Design review of a nanobody against a Bacillales IDEAL domain-containing protein

Target sequence: MESYFVVTNKNGIKVQCLYYGNKQDNIVSGVETLKYGDILTVADYGKYVFGIGWYILIIVNEEINCFVPIKILEEAINSNNIQLMIELLTEHISLSYQLDKALEYKNKELFLCISNKHRHLQSLIEKISLISSAL

Starting nanobody sequence: QVQLQESGGGLVQAGGSLRLSCAASGSISTNYDFGWYRQAPGKEREQVAGIDNDGSTDYADSVKGRFTISRDNDTVYLQMNSLKPEDTAVYYCAAHVLYSYRIFRAKTYWGQGTQVTVSS

Computed backbone of the complex, before any changes:
């Protein structure tokens, strides 16, 4: 079973990408920048690099394969620089409901707060949809 | 859960040989690698050999040509030849496991260790 993540840091994130090699003295790697709104598929395939540790295969926007150190991905998840797609979609639905309730109760302060969050998330979801349709 | 038990350590004279064994049991995911590590007094634990699921092997420079890691079903071996006093350490078997269901997690399982002492 694969997991889908979205890059939610507006400045993107930098990751080490392993291009080839299987041990410390023969790896070739570089730094790649994953952009805001990029869709990351985390594949069920890892490579343990002797002397370094685990890399996991990610697929960026269903186009680019990149082995990334799991430590980098764990840090990105823990810092909310990438988030599960299902969690973002669930939050969007929740905010839509809360927005309707703020209108119903005529709570202007709450409406403005929720509206700001909803607008930012809606913008991201539209960006994600555009990337998916281009593939 | 992986359980590892080492055997085969002991006292040997420089230039001699030992064969370490590691019995592995329990549930292992499809993403795994076995390794042998060692820790000498006052030093950090270091990996000396590794063998992946496909049978590909790798070694630390300090033991290349002298040590051979191998695997037979549930048993991982370390053949140690041309032993030197600086090889004296506690040797640990390890399983590096990657779980990738929904949220990935790496886990290293360790054996209890076996003492290897190389006298001059």
């Amino acid at each position: 079973m694969e997991s889908y993540f979205v890059v939610t840091n507006k400045n993107g994130i930098k990751v080490q990408c392993l291009y080839y090699g299987n041990k410390q003295d023969n790896i070739v790697s570089g730094v790649e920048t994953l952009k805001y709104g990029d869709i990351l598929t985390v594949a069920d395939y890892g490579k343990y690099v002797f002397g370094i540790g685990w890399y996991i295969l990610i697929i960026v926007n269903e186009e680019i394969n990149c082995f990334v150190p799991i430590k980098i991905l764990e840090e990105a998840i823990n810092s909310n620089n990438i988030q599960l797609m299902i969690e973002l979609l669930t939050e969007h639905i929740s905010l839509s409901y809360q927005l309707d309730k703020a209108l119903e109760y005529k709570n202007k302060e709450l409406f403005l707060c929720i509206s700001n969050k909803h607008r930012h998330l809606q913008s991201l979801i539209e960006k994600i949809s555009l990337i998916s349709s281009a593939l | 859960q992986v359980q590892l038990q080492e055997s085969g350590g002991g006292l040997v004279q420089a230039g001699g040989s030992l064969r370490l064994s590691c019995a592995a049991s329990g549930s292992i995911s499809t993403n795994y690698d076995f390794g042998w590590y060692r820790q000498a007094p006052g030093k950090e634990r270091e990996q000396v050999a590794g063998i992946d699921n496909d049978g590909s092997t790798d070694y630390a420079d300090s033991v290349k040509g002298r040590f051979t890691i191998s695997r037979d079903n549930d048993t991982v071996y370390l053949q140690m030849n041309s032993l030197k006093p600086e090889d004296t350490a506690v040797y640990y078997c390890a399983a590096h496991v990657l779980y990738s269901y929904r949220i990935f997690r790496a886990k290293t399982y360790w054996g209890q260790g076996t003492q290897v002492t190389v006298s001059s």

The site on the target combined strand residues Tyr48, Trp54 and Ile56, loop residues Asp44, Tyr45 and Phe50, and a helical patch around Ile70, Leu73 and Ile77. Numbering runs sequentially along each chain, without an antibody scheme. Nothing was measured experimentally, so all structures and binding effects are computational predictions. Substitutions were always in the binder, and each candidate was compared with the parent sequence, the best design up to that point.

The first candidate combined Tyr59Trp in CDR2 with Leu98Tyr in CDR3. Tyr59 had only grazed target Phe50, while Leu98 lay against target Trp54, Ile56 and Ile70. With both in the binder, predicted affinity fell sharply. No reliable pose emerged. A hydroxyl-bearing ring may have suited leucine's greasy surroundings poorly, but the two substitutions could not be separated.

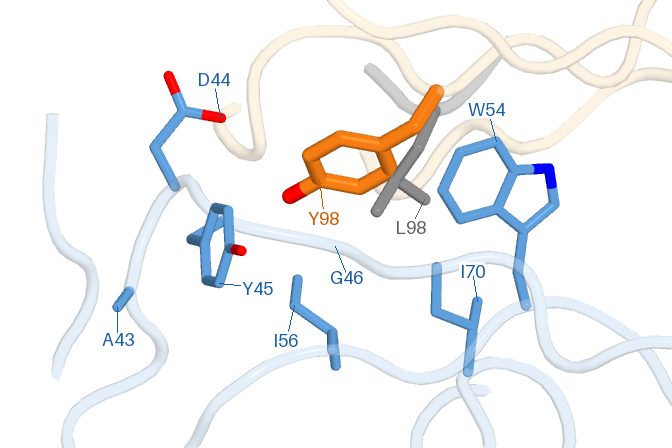
Leu98Tyr near target Trp54, Ile56 and Ile70, with the old side chain gray, the new one orange and target residues blue. Here and below, any dashes link polar atoms that lie close in one sampled model; the text counts only contacts that most of the models share.

Asp58Tyr and Ser100Asn came next. Asp58, in CDR2, had rested on target Lys23 and Phe50, and Ser100, in CDR3, had hydrogen bonded to target Asp44. The predicted effect was a looser hold. The complex was too uncertain to show whether either larger side chain was responsible.

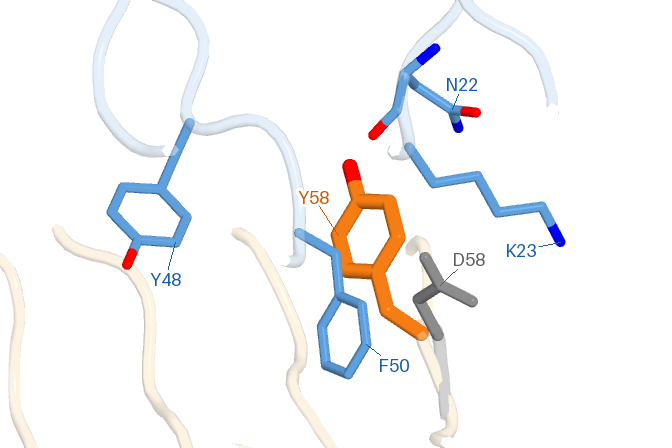
Asp58Tyr, laid onto the parent's pose, near target Lys23 and Phe50.

Asn31Asp was paired with Asp58Ile, at the same Lys23 and Phe50 contact. Asn31, in CDR1, had hydrogen bonded to target Asp44 and the Gly46 backbone while touching Tyr45 and Trp54. When the pair was modeled, the complex was strongly destabilized and had no dependable pose. Aspartate lacks asparagine's side-chain donor and could have repelled target Asp44.

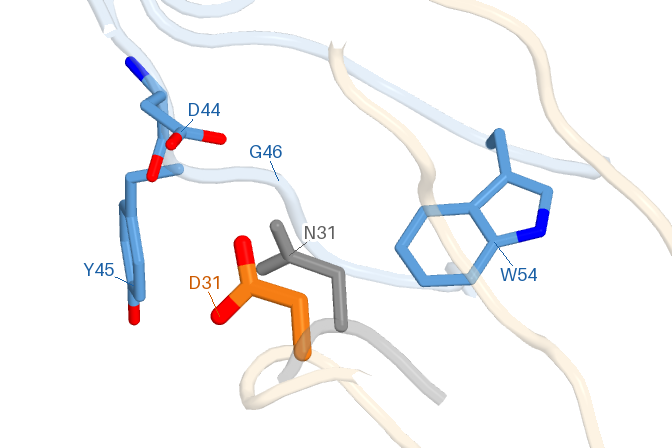
Asn31Asp near target Asp44, Tyr45, Gly46 and Trp54.

His96Tyr was tested alone. This CDR3 histidine had hydrogen bonded to target Tyr48 and packed against both it and Trp54. The predicted binding outlook was strongly negative. No trustworthy placement was found, and the longer ring may have been unable to reproduce histidine's bonding geometry.

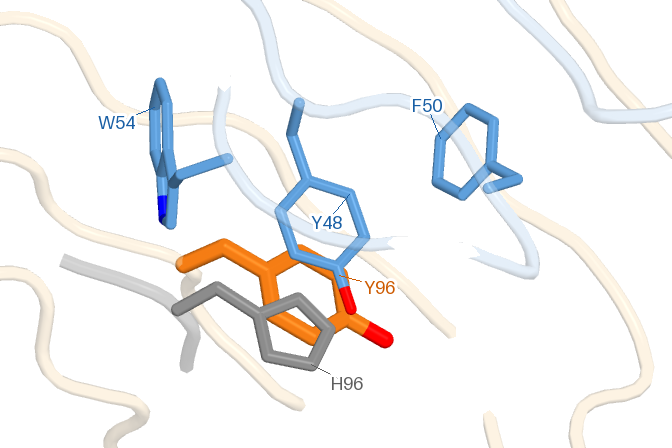
His96Tyr near target Tyr48, Phe50 and Trp54.

His96Ile replaced the same histidine, beside target Tyr48 and Trp54, with a branched aliphatic residue. We expected this variant to bind much more weakly than the parent sequence. Again the pose was unresolved. Together, the two results suggested that the position needed a compact polar ring more than hydrophobic bulk.

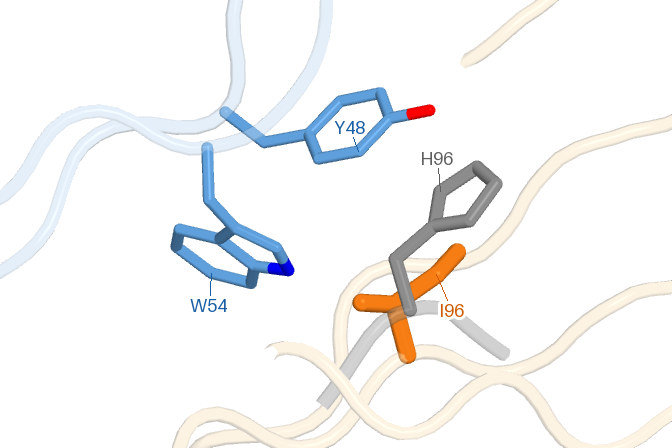
His96Ile, laid onto the parent's pose, near target Tyr48 and Trp54.

Another candidate carried Asn31Ala, Arg102Gly and Ala106Gln. Asn31 had bonded to target Asp44 and Gly46. In CDR3, the Arg102 backbone had bonded to target Ser3, and Ala106 had sat against target Trp54. By prediction, the three left the binder holding less tightly. With no clear pose, the lost amide, a more flexible loop and crowding at Trp54 all remained possible causes.

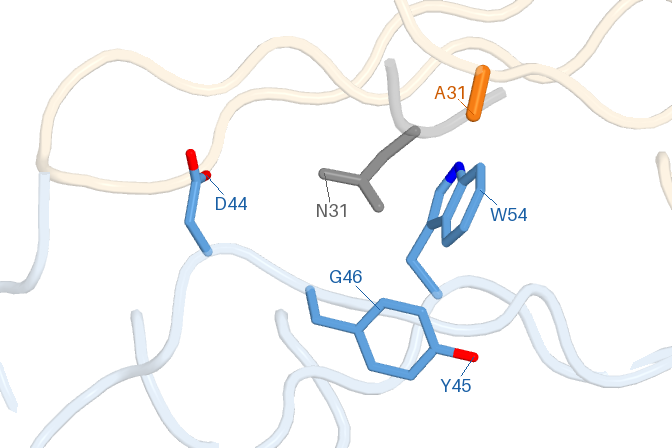
Asn31Ala near target Asp44, Tyr45, Gly46 and Trp54.

Tyr32Met, Val97Trp and Tyr101Phe changed residues at the margins of the interface. Tyr32 in CDR1 and Val97 in CDR3 had brushed target Trp54, and Tyr101 had brushed target Met1. Once these went into the binder, computed affinity dropped steeply. No convincing complex formed. The faint original contacts did not explain this, though a bulky tryptophan might have reshaped CDR3.

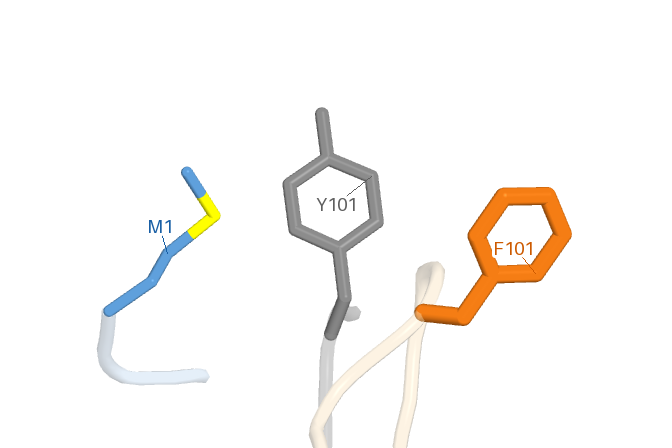
Tyr101Phe near target Met1.

Asn31Val, Arg102Ile and Phe104Ile were introduced together. Asn31 and Arg102 had made the hydrogen bonds described above, and the Phe104 ring in CDR3 had reached target Val42, Ile56, Ile70, Leu73, Glu74 and Ile77. The modeled hold became far looser, with no credible pose. Isoleucine probably could not fill the ring's space, although losing the Asn31 amide may also have mattered.

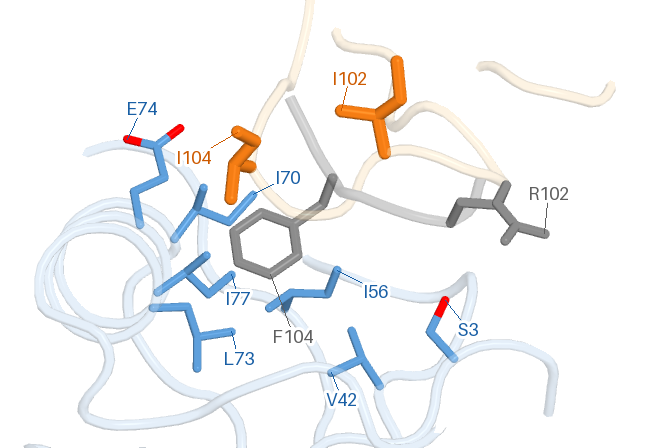
Phe104Ile and Arg102Ile near target Ser3, Val42, Ile56, Ile70, Leu73 and Ile77.

Ser100Val was a single substitution of the serine that had touched and hydrogen bonded to target Asp44. When it was modeled, the complex was stabilized. Valine still packed against Asp44 without the bond, and binder Tyr37 lost its hydrogen bond to target Tyr48. A small nonpolar side chain plausibly fitted better at the edge of the hydrophobic surface around target Val42 and Ile56. This candidate became the parent sequence.

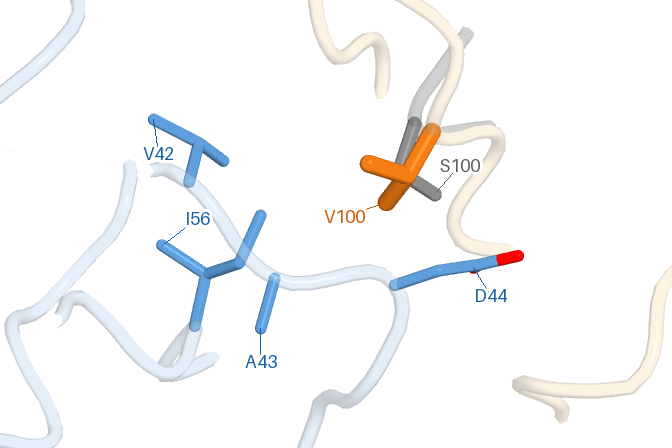
Ser100Val near target Val42, Ala43, Asp44 and Ile56.

Tyr32Thr, Asp33Ala and Ser56Asp altered CDR1 and CDR2. Tyr32 had skimmed target Trp54, Asp33 had packed against target Tyr48, and Ser56 had lain at the fringe of target Asn22 and Lys23. The predicted outlook for binding was positive. Thr32 and Ala33 kept their predecessors' contacts, while Asp56 formed a salt bridge with target Lys47. Binder Asp54 also paired with Lys47 and hydrogen bonded to target Tyr45. Moving negative charge from an aromatic surface toward a lysine may have helped, though no substitution was isolated. All three were carried forward.

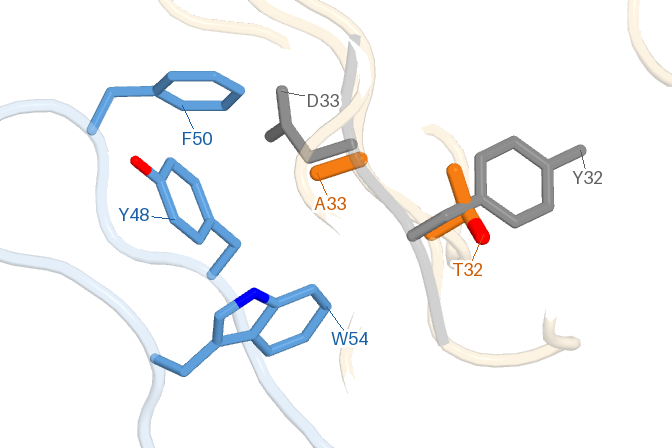
Asp33Ala and Tyr32Thr near target Tyr48, Phe50 and Trp54.

Gly50Asn and Asp54Glu both lay in CDR2. Gly50 had scarcely met target Phe50, and Asp54 had engaged target Tyr45 and Lys47. For this variant, expected binding was on par with the parent's. Asn50 packed against target Tyr48 and Phe50, while Glu54 kept the Tyr45 bond but lost the salt bridge. Gains and losses may have cancelled, and the parent sequence stayed.

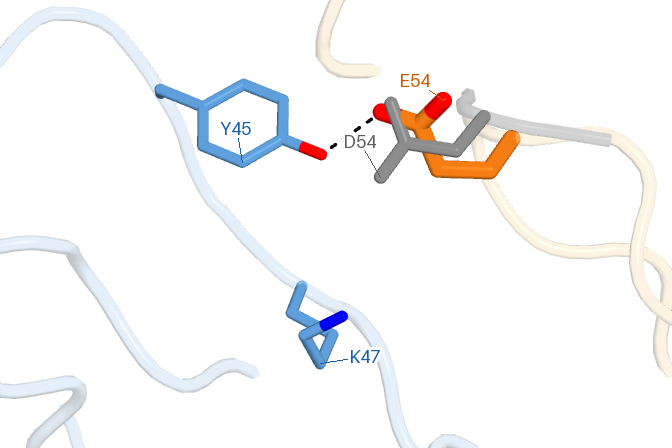
Asp54Glu near target Tyr45 and Lys47.

Thr32Ser removed a methyl group from a residue in only glancing contact with target Trp54. The prediction left the binder holding about as tightly as before. Serine made the same faint contact, suggesting that the methyl contributed little. Thr32 was retained.

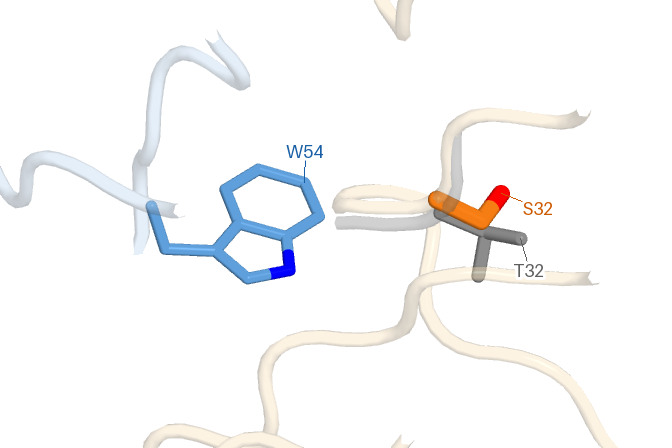
Thr32Ser near target Trp54.

Thr32Ser then returned with His96Arg and Leu98Phe. Thr32 had grazed target Trp54, His96 had engaged target Tyr48 and Trp54, and Leu98 had contacted target Trp54, Ile56 and Ile70. Putting these into the binder lowered predicted affinity. Arg96 kept the Tyr48 bond but lost Trp54, and Phe98 traded Ile70 for target Tyr45 and Gly46. Given the earlier histidine replacements, arginine was the likeliest cause, and the bond to Tyr48 was apparently insufficient by itself.

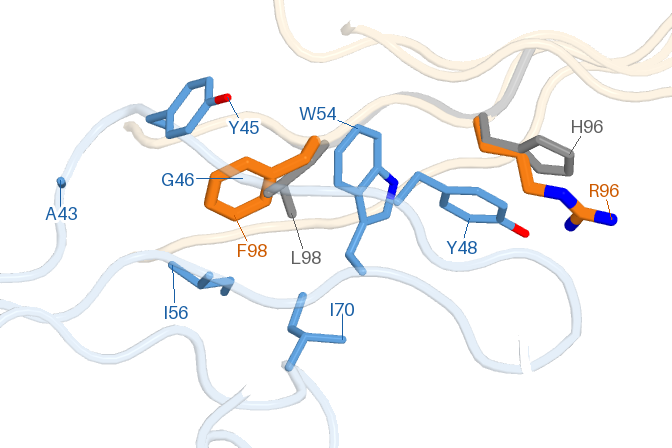
Leu98Phe and His96Arg near target Tyr45, Gly46, Tyr48, Trp54, Ile56 and Ile70.

Asp54Ile, Leu98Ile and Arg102Thr followed. Asp54 had bonded to target Tyr45 and Lys47, Leu98 had rested on target Trp54, Ile56 and Ile70, and the Arg102 backbone had bonded to target Ser3. The computed hold was looser. Ile54 made only packing contacts, with target Tyr20, Tyr45 and Lys47. Ile98 kept leucine's partners, and Thr102 touched target Leu84 but lost the Ser3 bond. Binder Phe104 also slipped off target Ile77. The added packing seemed not to repay the lost polar interactions.

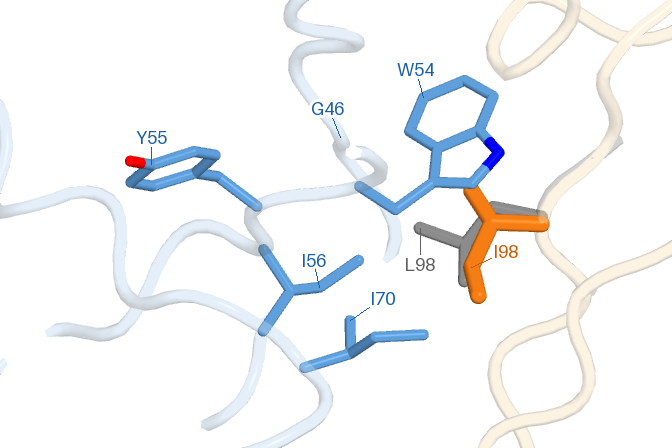
Leu98Ile near target Trp54, Ile56 and Ile70.

Asp58Ile was next combined with Leu98Phe. In this parent, Asp58 had packed against target Phe50, and Leu98 against target Trp54, Ile56 and Ile70. The modeled complex was essentially unaffected in stability. Ile58 added a contact with target Gln24, Phe98 exchanged Ile70 for target Tyr45, and CDR2 gained bonds to Gln24 while binder Asp54 lost its salt bridge. Neither substitution was kept, but their tolerance here pointed toward Asn31Asp and His96Arg as the more likely sources of the earlier losses.

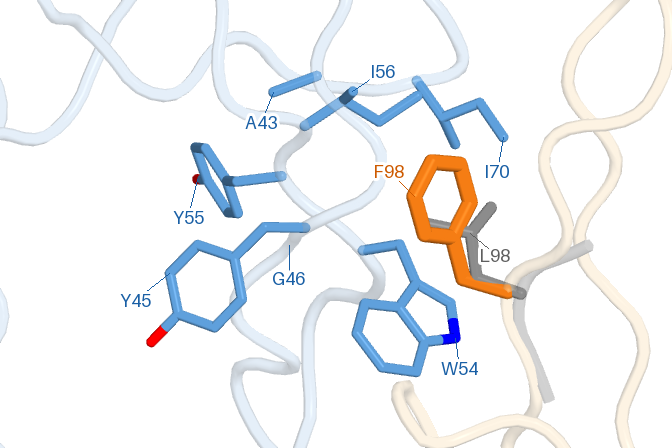
Leu98Phe near target Tyr45, Trp54, Ile56 and Ile70.

Asp52Pro in CDR2 was paired with Ile103Thr in CDR3. Asp52 had formed a salt bridge with target Lys47, and Ile103 had made little contact with target Ser3. The computed binding outlook was positive. Pro52 packed against target Phe50, as did binder His96. The Thr103 backbone bonded to Ser3, and binder Asn53 bonded to the backbone of target Tyr48. These gains came despite the loss of the salt bridges from positions 52 and 54 and some packing by binder Leu98 and Val100. Proline may have stiffened CDR2 in a useful shape, but the credit belonged to the pair. This became the parent sequence.

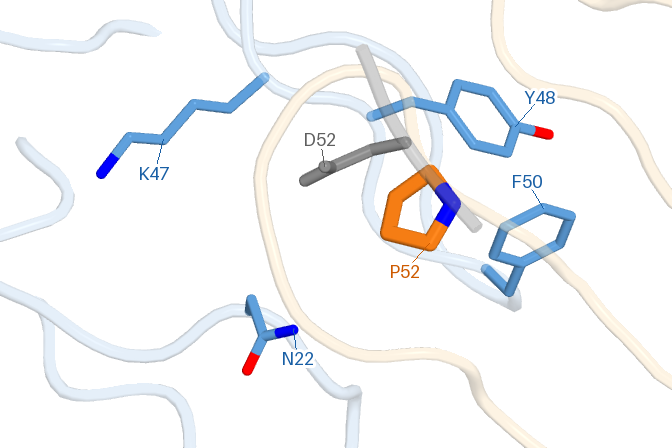
Asp52Pro near target Asn22, Lys47, Tyr48 and Phe50.

Ile51His, Tyr101Phe and Phe104Tyr were tested on it. Ile51 had grazed target Phe50, Tyr101 had packed against target Met1, and Phe104 had contacted target Ile56, Ile70, Leu73, Glu74 and Ile77. We expected weaker binding than the parent's. His51 stayed peripheral and Phe101 drew away from Met1. Tyr104 hydrogen bonded to target Ser3 and reached Val42 but left Ile70 and Glu74, while the backbones of binder Arg102 and Thr103 both lost Ser3. The new hydroxyl may have competed with the loop backbone for that serine.

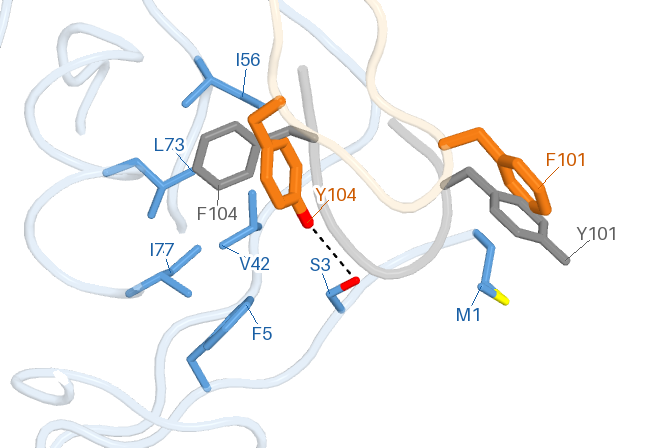
Phe104Tyr and Tyr101Phe near target Met1, Ser3, Val42, Ile56, Leu73 and Ile77.

Asn53Gln and Gly55Phe in CDR2 were combined with Leu98Phe. Asn53 had bonded to the backbone of target Gly46 and Tyr48 and touched Trp54, Gly55 had skirted target Asn22, and Leu98 had packed against target Trp54 and Ile56. In the model, the binder held about as tightly. Gln53 kept only the Gly46 bond, Phe55 found no stable partner, and binder Asp54 lost target Tyr45. Phe98 spread onto target Asp44, Tyr45 and Gly46, and binder Asp56 formed a salt bridge with target Lys23, perhaps offsetting those losses. The parent sequence was unchanged.

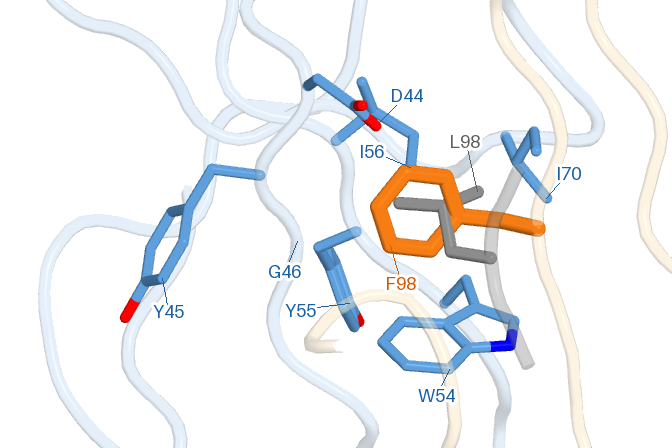
Leu98Phe near target Asp44, Tyr45, Gly46, Trp54 and Ile56.

The best design overall carried Tyr32Thr, Asp33Ala, Asp52Pro, Ser56Asp, Ser100Val and Ile103Thr. It was predicted to bind far better than the starting nanobody, with a confidently modeled interface.

Final sequence: QVQLQESGGGLVQAGGSLRLSCAASGSISTNTAFGWYRQAPGKEREQVAGIPNDGDTDYADSVKGRFTISRDNDTVYLQMNSLKPEDTAVYYCAAHVLYVYRTFRAKTYWGQGTQVTVSS

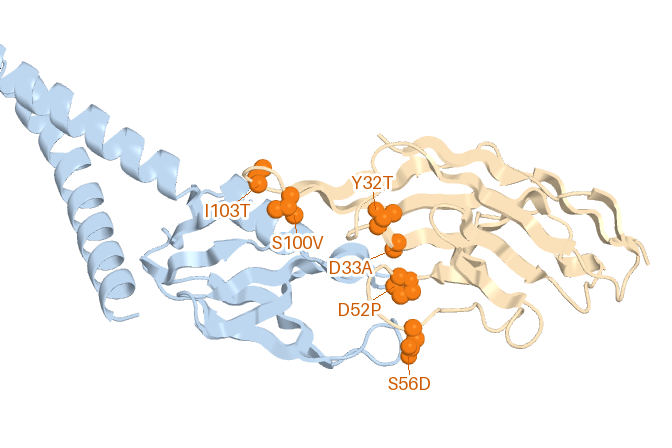
The whole final complex, with the target pale blue, the binder pale orange and the side chains that differ from the start as orange spheres.

The predictions favored a hydrophobic CDR3 core supported by well-placed hydrogen bonds. That meant keeping binder Phe104 against target Ile56 and the helical patch, a small nonpolar valine at 100, and leucine at 98 against target Trp54 and Ile56, although phenylalanine appeared tolerable there. His96, beside target Tyr48, had the clearest evidence, since both single replacements brought large predicted losses. The favored polar contacts were the Asn31 amide with target Asp44 and Gly46, binder Asn53 with the backbone of target Gly46 and Tyr48, binder Asp54 with target Tyr45, and the backbone of Arg102 and Thr103 with target Ser3. In the final model, Arg102 also formed a salt bridge with target Glu87. Compact, uncharged Ala33 and Pro52 appeared to suit target Tyr48 and Phe50, while salt bridges to target Lys47 seemed negotiable. The predictions argued against replacing His96 and, on evidence from combined substitutions only, against removing the Asn31 amide, replacing Arg102, or shrinking or hydroxylating the Phe104 ring.